The target is a DUF385 domain-containing protein from the Terrabacteria group.

Target sequence: MLTLEVRGRTSGKIITFPLVVTPIEDQRYLVSMLGNDAQWVKNVRAASGKAYIRCGKRTEVRLEDVPAQQRPPILKKYLQRAPGARPHIPVNKDAPLVEFEKVAADYPVFRIIPVS

Starting nanobody, numbered sequentially along the chain: QVQLVESGGGLVQAGGSLRLSCGASGTVDTIIYTGWYRQASGKQRELVASIFIDEPPYYADSVKGRFTISRDNAKNTVYLQMNSLKPEDTAVYYCKAYFYARGRMYSYWGQGTQVTVSS

Folding the sequences together gives this model.
Amino acid sequence: MLTLEVRGRTSGKIITFPLVVTPIEDQRYLVSMLGNDAQWVKNVRAASGKAYIRCGKRTEVRLEDVPAQQRPPILKKYLQRAPGARPHIPVNKDAPLVEFEKVAADYPVFRIIPVS
Amino acid sequence: QVQLVESGGGLVQAGGSLRLSCGASGTVDTIIYTGWYRQASGKQRELVASIFIDEPPYYADSVKGRFTISRDNAKNTVYLQMNSLKPEDTAVYYCKAYFYARGRMYSYWGQGTQVTVSS
């Protein structure tokens, strides 16, 4: 769990939002269980991925949009770590990846890239 | 650019064995997932076995106990050992992998290898 800090696309002020971190090997990801219409997703995209994450320390990051074709393993790992996402993502956490492929376009994924 | 190449297919009698290989060409840092799929003539492609990093393998019910998926990290190669083959296993077999290269996730399908099991 971390706190995302991103500039609001309309207000211009910093918006904060708690998110589950999905690690796979040496990479870390953020997933939107509410899909493309989530406000934090819209704010991240409007900011061209510029954001901060806070987990104790505040770190400047770039959030890189992961193409839908590459999302399935990340979505599966996310669903294992975030039980609260089950009502929103209609795939069983134990399902084969082909089931995640069917919904991958609906659930944005961002790779966390530290700046510096 | 990375390419996935399947090999090891062929013609075999029922009850026989084959070992398929899925090798990656090019620079690959870490393979995250490899799945073996098959497509029989006139049917949809189906998953038969897969391996996700740090998890036990998955097997479709139709192949459990007969097929074994394994990984050789030194060669960046995934194998499908197929024992006790049946005519119903006749299909083109494909591998699909998700992997890291230079920090980014990529995925590719192989081009397929024919397996034909005669009675």
């Amino acid at each position: 769990m971390l706190t995302l800090e991103v500039r609001g696309r309309t207000s211009g002020k910093i918006i904060t939002f708690p998110l589950v971190v999905t690690p796979i090997e040496d990479q870390r990801y953020l997933v939107s269980m509410l899909g493309n219409d989530a406000q934090w997703v819209k704010n991240v995209r409007a900011a061209s991925g510029k954001a901060y994450i806070r987990c104790g320390k505040r770190t400047e990051v770039r959030l890189e949009d992961v193409p839908a074709q590459q999302r399935p393993p990340i979505l599966k790992k996310y669903l294992q770590r975030a039980p609260g996402a089950r009502p929103h993502i209609p795939v069983n956490k134990d399902a084969p990846l082909v089931e995640f492929e069917k919904v991958a376009a609906d659930y944005p994924v961002f790779r966390i890239i530290p700046v510096s | 650019q990375v390419q996935l190449v399947e090999s090891g297919g062929g013609l075999v009698q029922a009850g026989g064995s084959l070992r398929l290989s899925c090798g990656a060409s090019g620079t690959v840092d870490t393979i995250i997932y490899t799945g073996w799929y098959r497509q029989a003539s006139g049917k949809q492609r189906e998953l038969v076995a897969s391996i996700f990093i740090d998890e036990p393998p998955y097997y479709a019910d139709s192949v459990k106990g007969r097929f074994t998926i394994s990984r050789d990290n030194a060669k960046n190669t995934v194998y499908l050992q197929m024992n006790s083959l049946k005519p119903e296993d006749t299909a083109v077999y494909y591998c699909k992998a998700y992997f890291y290269a230079r920090g980014r996730m990529y995925s590719y399908w192989g081009q397929g290898t024919q397996v034909t099991v005669s009675s």

The structures and binding effects described here are a model's predictions, presumably reasonable ones, and none has been measured.

The first candidate makes the edit S107Y in CDR3, where the serine hydrogen-bonds to the target's Q70 through both backbone and side chain. Were the binder to take this on, the predicted result would be a large loss of binding. The tyrosine lies against target Q69 and makes neither bond, so the ring is probably too bulky to keep the serine's close approach.

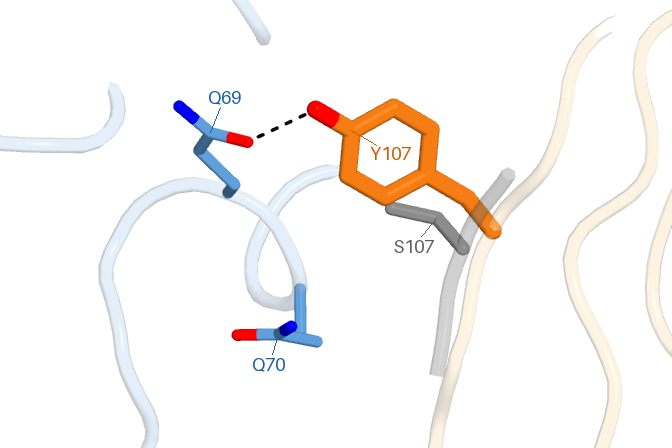
S107Y beside target Q69 and Q70, with the old side chain in gray, the new one in orange and target residues in blue. These views use one predicted model apiece and draw its polar contacts as dashes; a bond that most other predictions lack is treated as absent in the text.

The next candidate pairs Y100H with R104F, both in CDR3. Y100 rests on target I24, E25, Q27 and Y29, hydrogen-bonding to Y29 and the I24 backbone, while R104 forms a salt bridge with target E64 near the like-charged R62 and R111. This variant is predicted to bind less tightly than the incumbent, still the starting design. Histidine keeps I24, Q27 and the bond to Y29, and phenylalanine merely leans on E64. Binder I53 gains a backbone hydrogen bond to target K77, apparently too little compensation, though neither edit can be singled out.

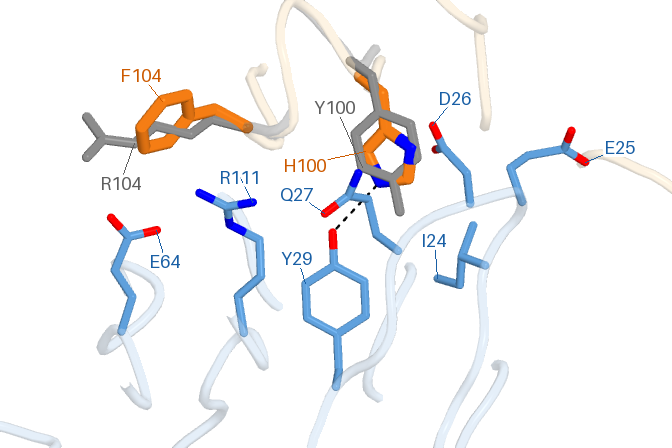
Y100H and R104F among target I24, E25, Q27, Y29, E64 and R111.

I32V trims a CDR1 side chain that sits against the target's I24. If the binder undergoes this edit, the complex is expected to form less readily. Valine still reaches I24, so the contacts offer no clear explanation; perhaps the missing carbon leaves a looser fit.

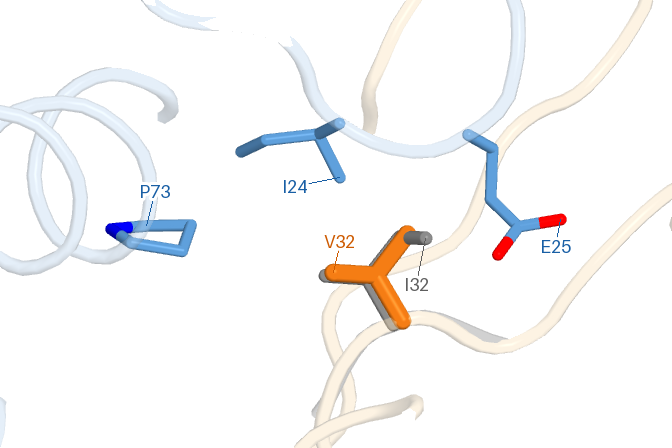
I32V near target I24, E25 and P73.

R104S removes the arginine that bridges to target E64 close to R62 and R111. The predicted result is essentially no change in binding, and the incumbent stays. Serine only grazes E64 and R111. Attraction and repulsion may have roughly cancelled for the arginine, leaving little to lose.

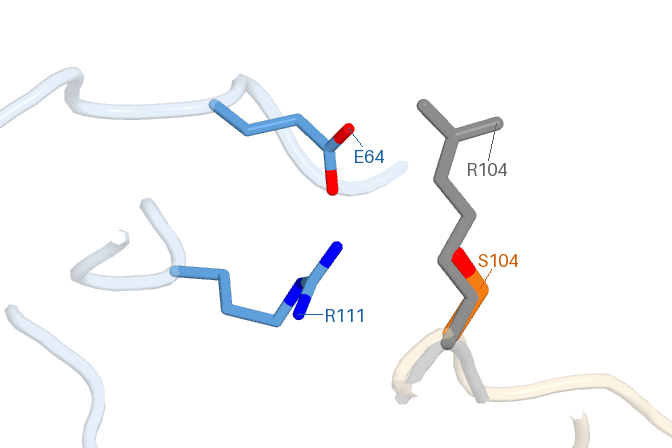
R104S with target E64 and R111.

Y33N and E55D come together. In CDR1, Y33 contacts the target's L97; in CDR2, E55 makes a salt bridge with target K77 and a hydrogen bond to Q80. The variant is predicted to bind more tightly and becomes the incumbent, carrying both edits forward.

N33 still meets L97, and D55 keeps Q80 while switching its salt bridge to K76. Binder D54 now pairs with K77 and no longer crowds the target's acidic E25. Binder I32 gains target P73 and F52 gains L97, although Y98 loses Q70 and Y100 loses its bond to the I24 backbone. Giving each lysine its own carboxylate is a plausible source of the gain, but the credit cannot be divided between the edits.

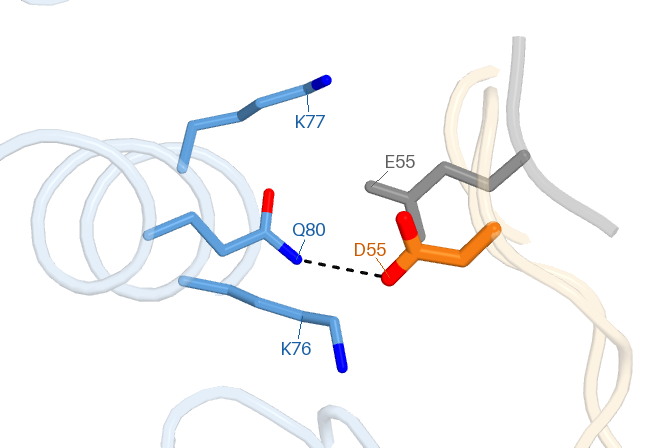
E55D beside target K76, K77 and Q80.

F52R and Y98R replace two aromatics. F52, in CDR2, covers target P73, K76, K77 and L97, and Y98, in CDR3, lies on target P72, P73 and L97 and hydrogen-bonds to E101. With these edits the complex is expected to form far less readily. The model cannot place the binder reliably, so there are no new contacts to read. Positive charges probably suit neither the nonpolar patch nor the neighboring lysines.

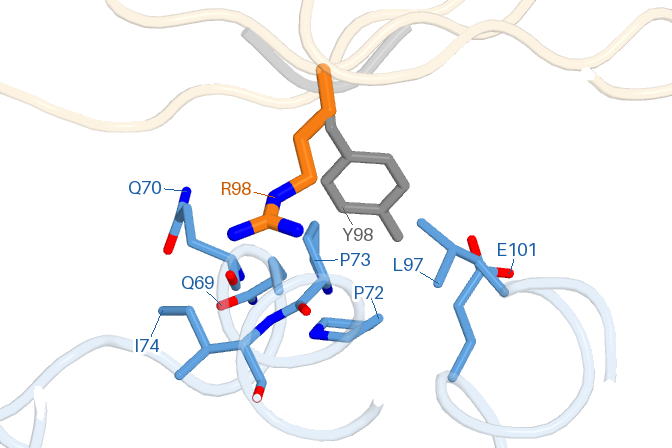
Y98R, laid onto the incumbent's pose, near target Q70, P72, P73, L97 and E101.

F52H alone changes the ring that spans target P73, K76, K77 and L97. The result would be a large predicted loss of binding. Histidine keeps only K76 and L97, and binder D55 loses its bond to target Q80, while binder T30 gains one to target E25. A smaller, more polar ring seems a poor cover for the proline and the aliphatic stems of the lysines.

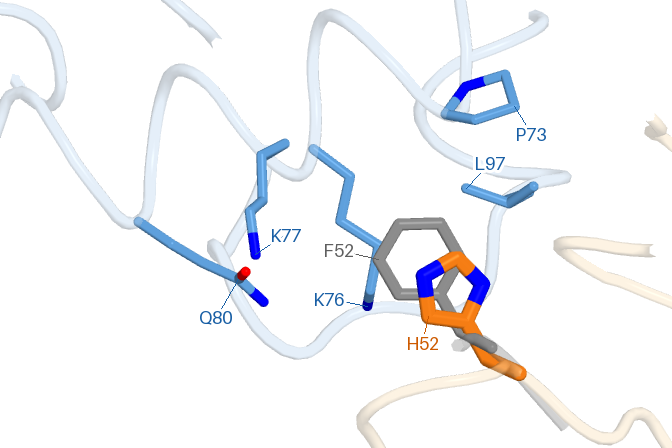
F52H against target P73, K76, K77, Q80 and L97.

The following candidate combines Y58L and S107T. Y58, in CDR2, rests on the target's loop residue P96, and in this incumbent S107 only brushes target Q69. The variant is predicted to bind much less tightly. Leucine still meets P96 and threonine still brushes Q69, but binder I32 loses target P73. That hardly explains so large a drop; a flat ring may suit the proline better, or the branched threonine may disturb CDR3.

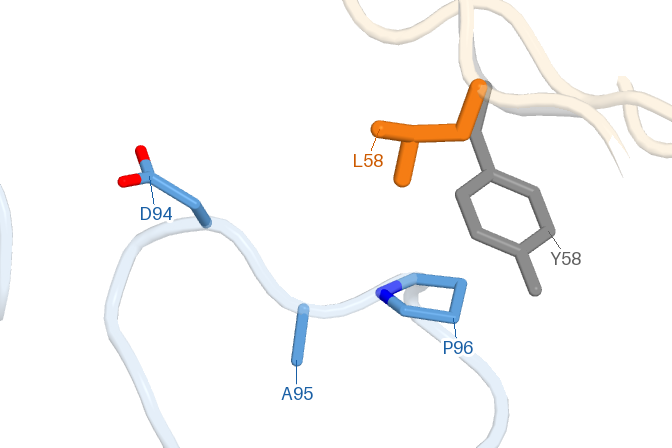
Y58L beside target D94, A95 and P96.

G103R adds a long side chain in CDR3, where the glycine's backbone hydrogen-bonds to target R111. The complex is expected to form about as readily, and the edit is not kept. Arginine lies against target Q27 and the backbone bond disappears, possibly an even trade.

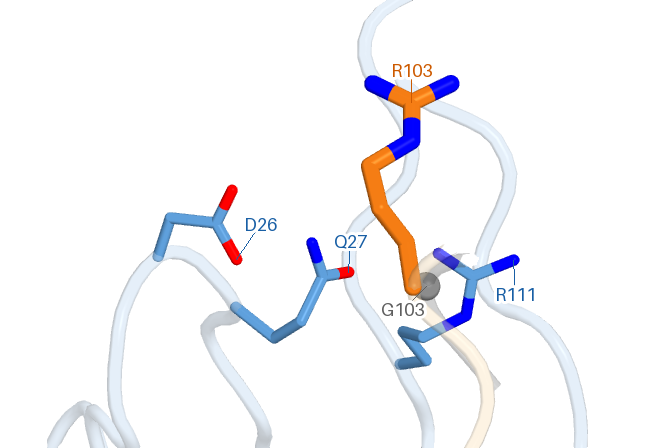
G103R near target D26, Q27 and R111.

Y100L replaces the tyrosine that contacts target I24, E25 and Q27 and hydrogen-bonds to Y29. Here the predicted result is an improvement in binding, and this candidate becomes the incumbent. Leucine touches only E25 and Q27, while binder M105 gains contact with target I74. The compact side chain may let CDR3 settle better against the target's helix, which would outweigh the lost hydrogen bond.

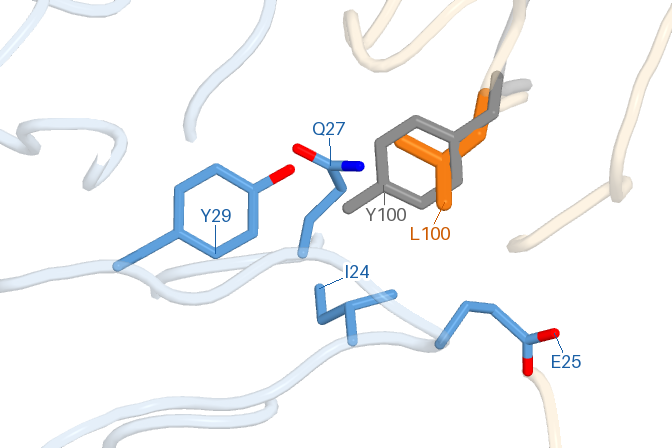
Y100L with target I24, E25, Q27 and Y29.

L100Y and S107G are tried together. L100 sits on target E25 and Q27, and in the new incumbent S107 again makes both hydrogen bonds to target Q70. The variant is predicted to bind far less tightly. Tyrosine regains I24 and Y29, but glycine holds no lasting contact. Binder M105 picks up a backbone bond to Q70 while losing I74, and binder I32 loses P73. Restoring tyrosine undoes the previous gain, and removing the serine's hydroxyl probably adds to the cost.

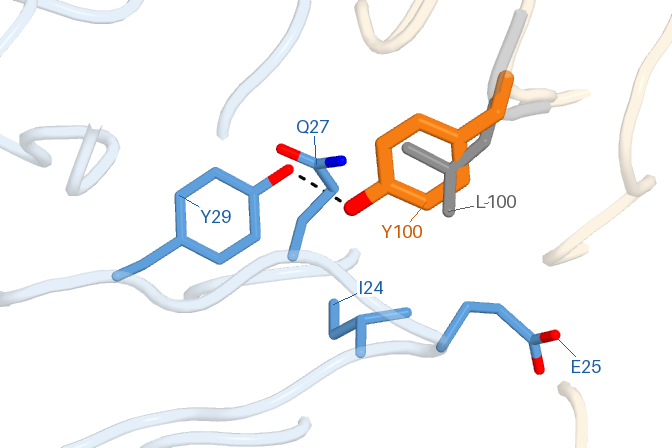
L100Y among target I24, E25, Q27 and Y29.

G103Q returns to the glycine whose backbone bonds to target R111. The complex should form about as readily in the model, so the incumbent stands. Glutamine preserves that bond, and binder R104 now leans on R111. With arginine also tolerated, this position appears to have room for a side chain without rewarding one.

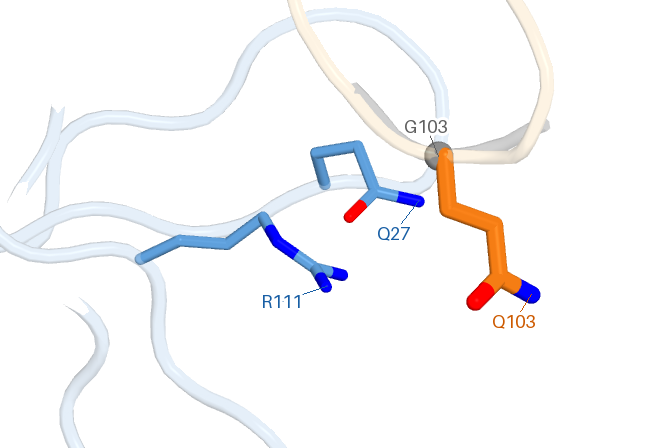
Target Q27 and R111 around G103Q.

N33M and Y106L alter a CDR1 contact with target L97 and a CDR3 residue that just skims target Q70. Were the binder to adopt both, predicted binding would fall sharply. Each new side chain keeps its predecessor's contact, but binder I32, L47 and F52 lose target P73, P96 and L97, respectively. The damage looks indirect, as though the binder sits differently, and either edit could be responsible.

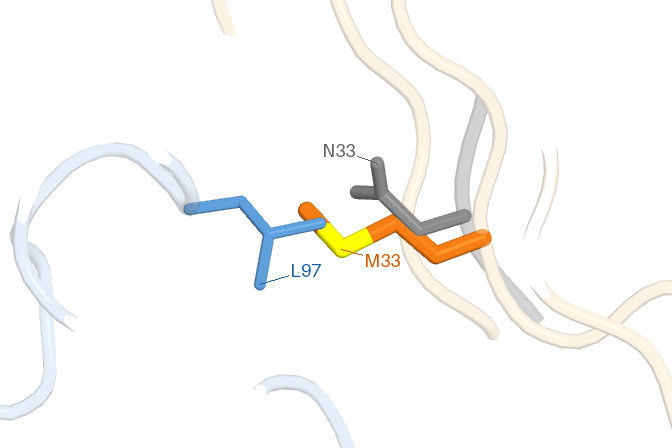
N33M next to target L97.

Next come D55Y and Y98D. D55 pairs with target K76 and hydrogen-bonds to Q80, while Y98 covers target P72, P73 and L97 and bonds to E101. This variant is predicted to bind much less tightly, and the model finds no trustworthy arrangement for the complex. Chemically, one edit removes a lysine's partner, and the other would put a carboxylate on a nonpolar patch beside E101, so both are likely liabilities.

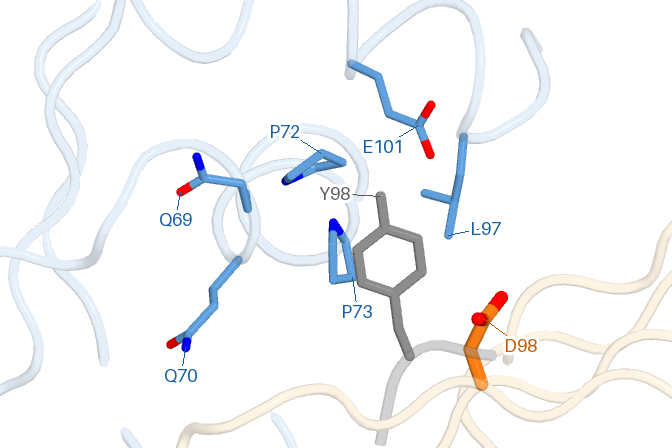
Y98D near target Q70, P72, P73, L97 and E101.

Y58I and K96R change the ring on target P96 and the CDR3 lysine that forms a salt bridge with target E101. The complex is expected to form less readily. Isoleucine keeps P96 and arginine keeps the bridge, yet binder I32 loses target P73. As with Y58L, an aliphatic replacement accompanies a decline, but the second edit leaves the cause open.

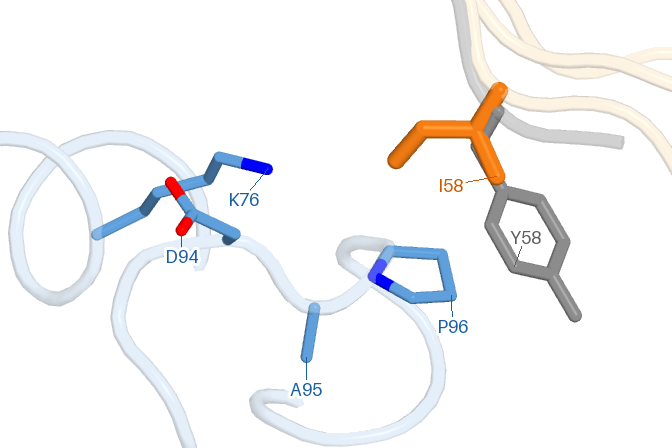
Y58I with target K76, D94, A95 and P96.

I32M and L100E act on the isoleucine touching target I24 and P73 and the leucine touching target E25 and Q27. The predicted result is a large loss of binding. The binder moves to a different pose, with M32 glancing off the target's I53 and E100 against the target's T59. A glutamate beside E25 may make the original site unfavorable, though the methionine could contribute too.

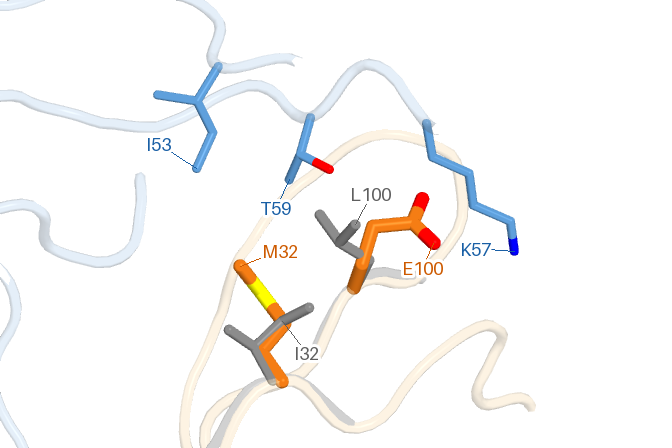
L100E and I32M near target I53, K57 and T59, with the incumbent laid onto the new pose.

M105I puts a branched side chain where the CDR3 methionine lies across target Q70, P73 and I74. The variant is predicted to bind less tightly. Isoleucine reaches the same residues, but binder S107 loses its side-chain hydrogen bond to Q70. Branching close to the backbone probably nudges the loop in a way that flexible methionine does not.

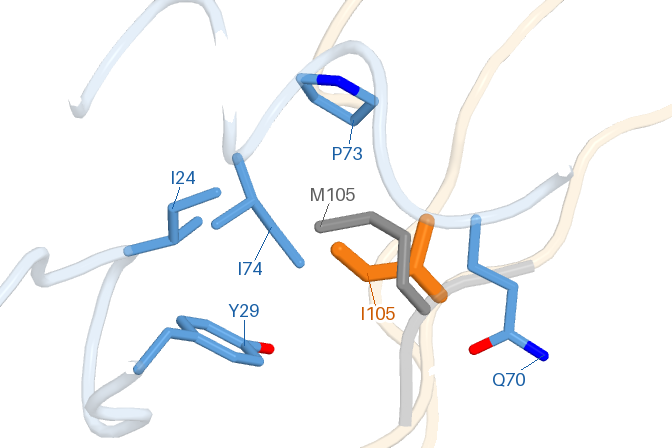
M105I among target I24, Y29, Q70, P73 and I74.

F52Q and L100Y replace the ring on target P73, K76, K77 and L97 and the leucine on target E25 and Q27. The complex is expected to form far less readily. Tyrosine recovers its broad contacts and its bonds to Y29 and the I24 backbone, but glutamine retains only P73. Binder I32 also loses P73, and binder D54 loses its bridge to K77. Beyond the cost of undoing Y100L, this fits the earlier sign that position 52 needs a nonpolar ring.

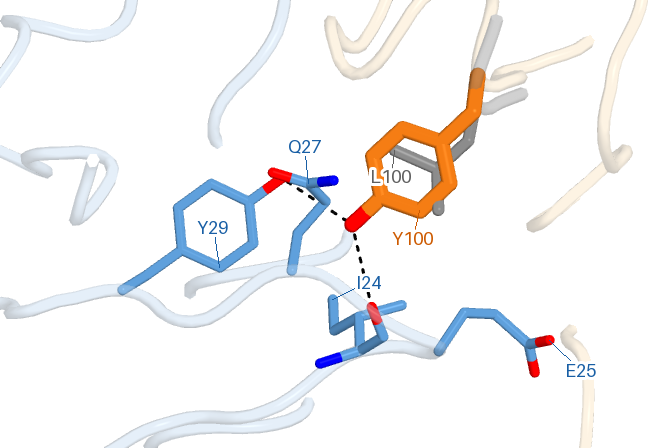
L100Y beside target I24, E25, Q27 and Y29.

The best design overall carries Y33N, E55D and Y100L. It is predicted to bind more tightly than the start, and its interface is modelled with confidence.

Final sequence: QVQLVESGGGLVQAGGSLRLSCGASGTVDTIINTGWYRQASGKQRELVASIFIDDPPYYADSVKGRFTISRDNAKNTVYLQMNSLKPEDTAVYYCKAYFLARGRMYSYWGQGTQVTVSS

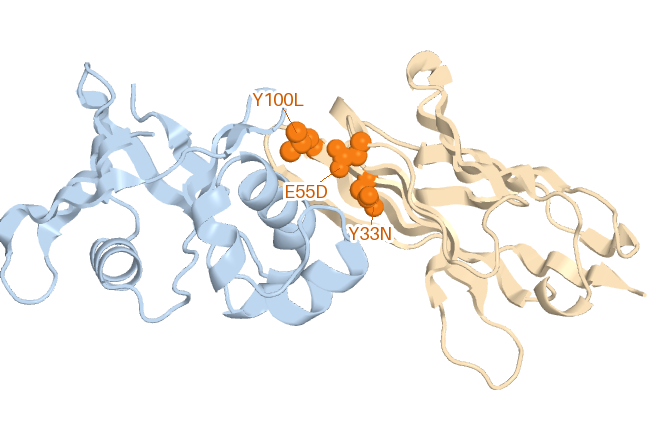
The final complex, with the target in pale blue, the binder in pale orange and side chains that differ from the start as orange spheres.

The predictions favor a binder that covers the target's helical patch of P72, P73, I74 and L97 with nonpolar surface, supplied by F52, Y98, M105 and I32. Phenylalanine at 52, unbranched methionine at 105 and isoleucine at 32 each beat a single substitution, whereas Y98 and Y58, the ring on target P96, were changed only alongside other edits. Around that core, the favored binder offers D54 and D55 to target K77 and K76, with N33 accompanying them, K96 to target E101, and a small polar S107 to target Q70. At 100, leucine is preferred to tyrosine despite touching less of the target.

Binder positions 103 and 104 look tolerant, but offered no gain. The predictions argue against polar or charged replacements for the central aromatics, against bulk at 107 and, less certainly, against glycine at 107 or an acid at 100 facing target E25.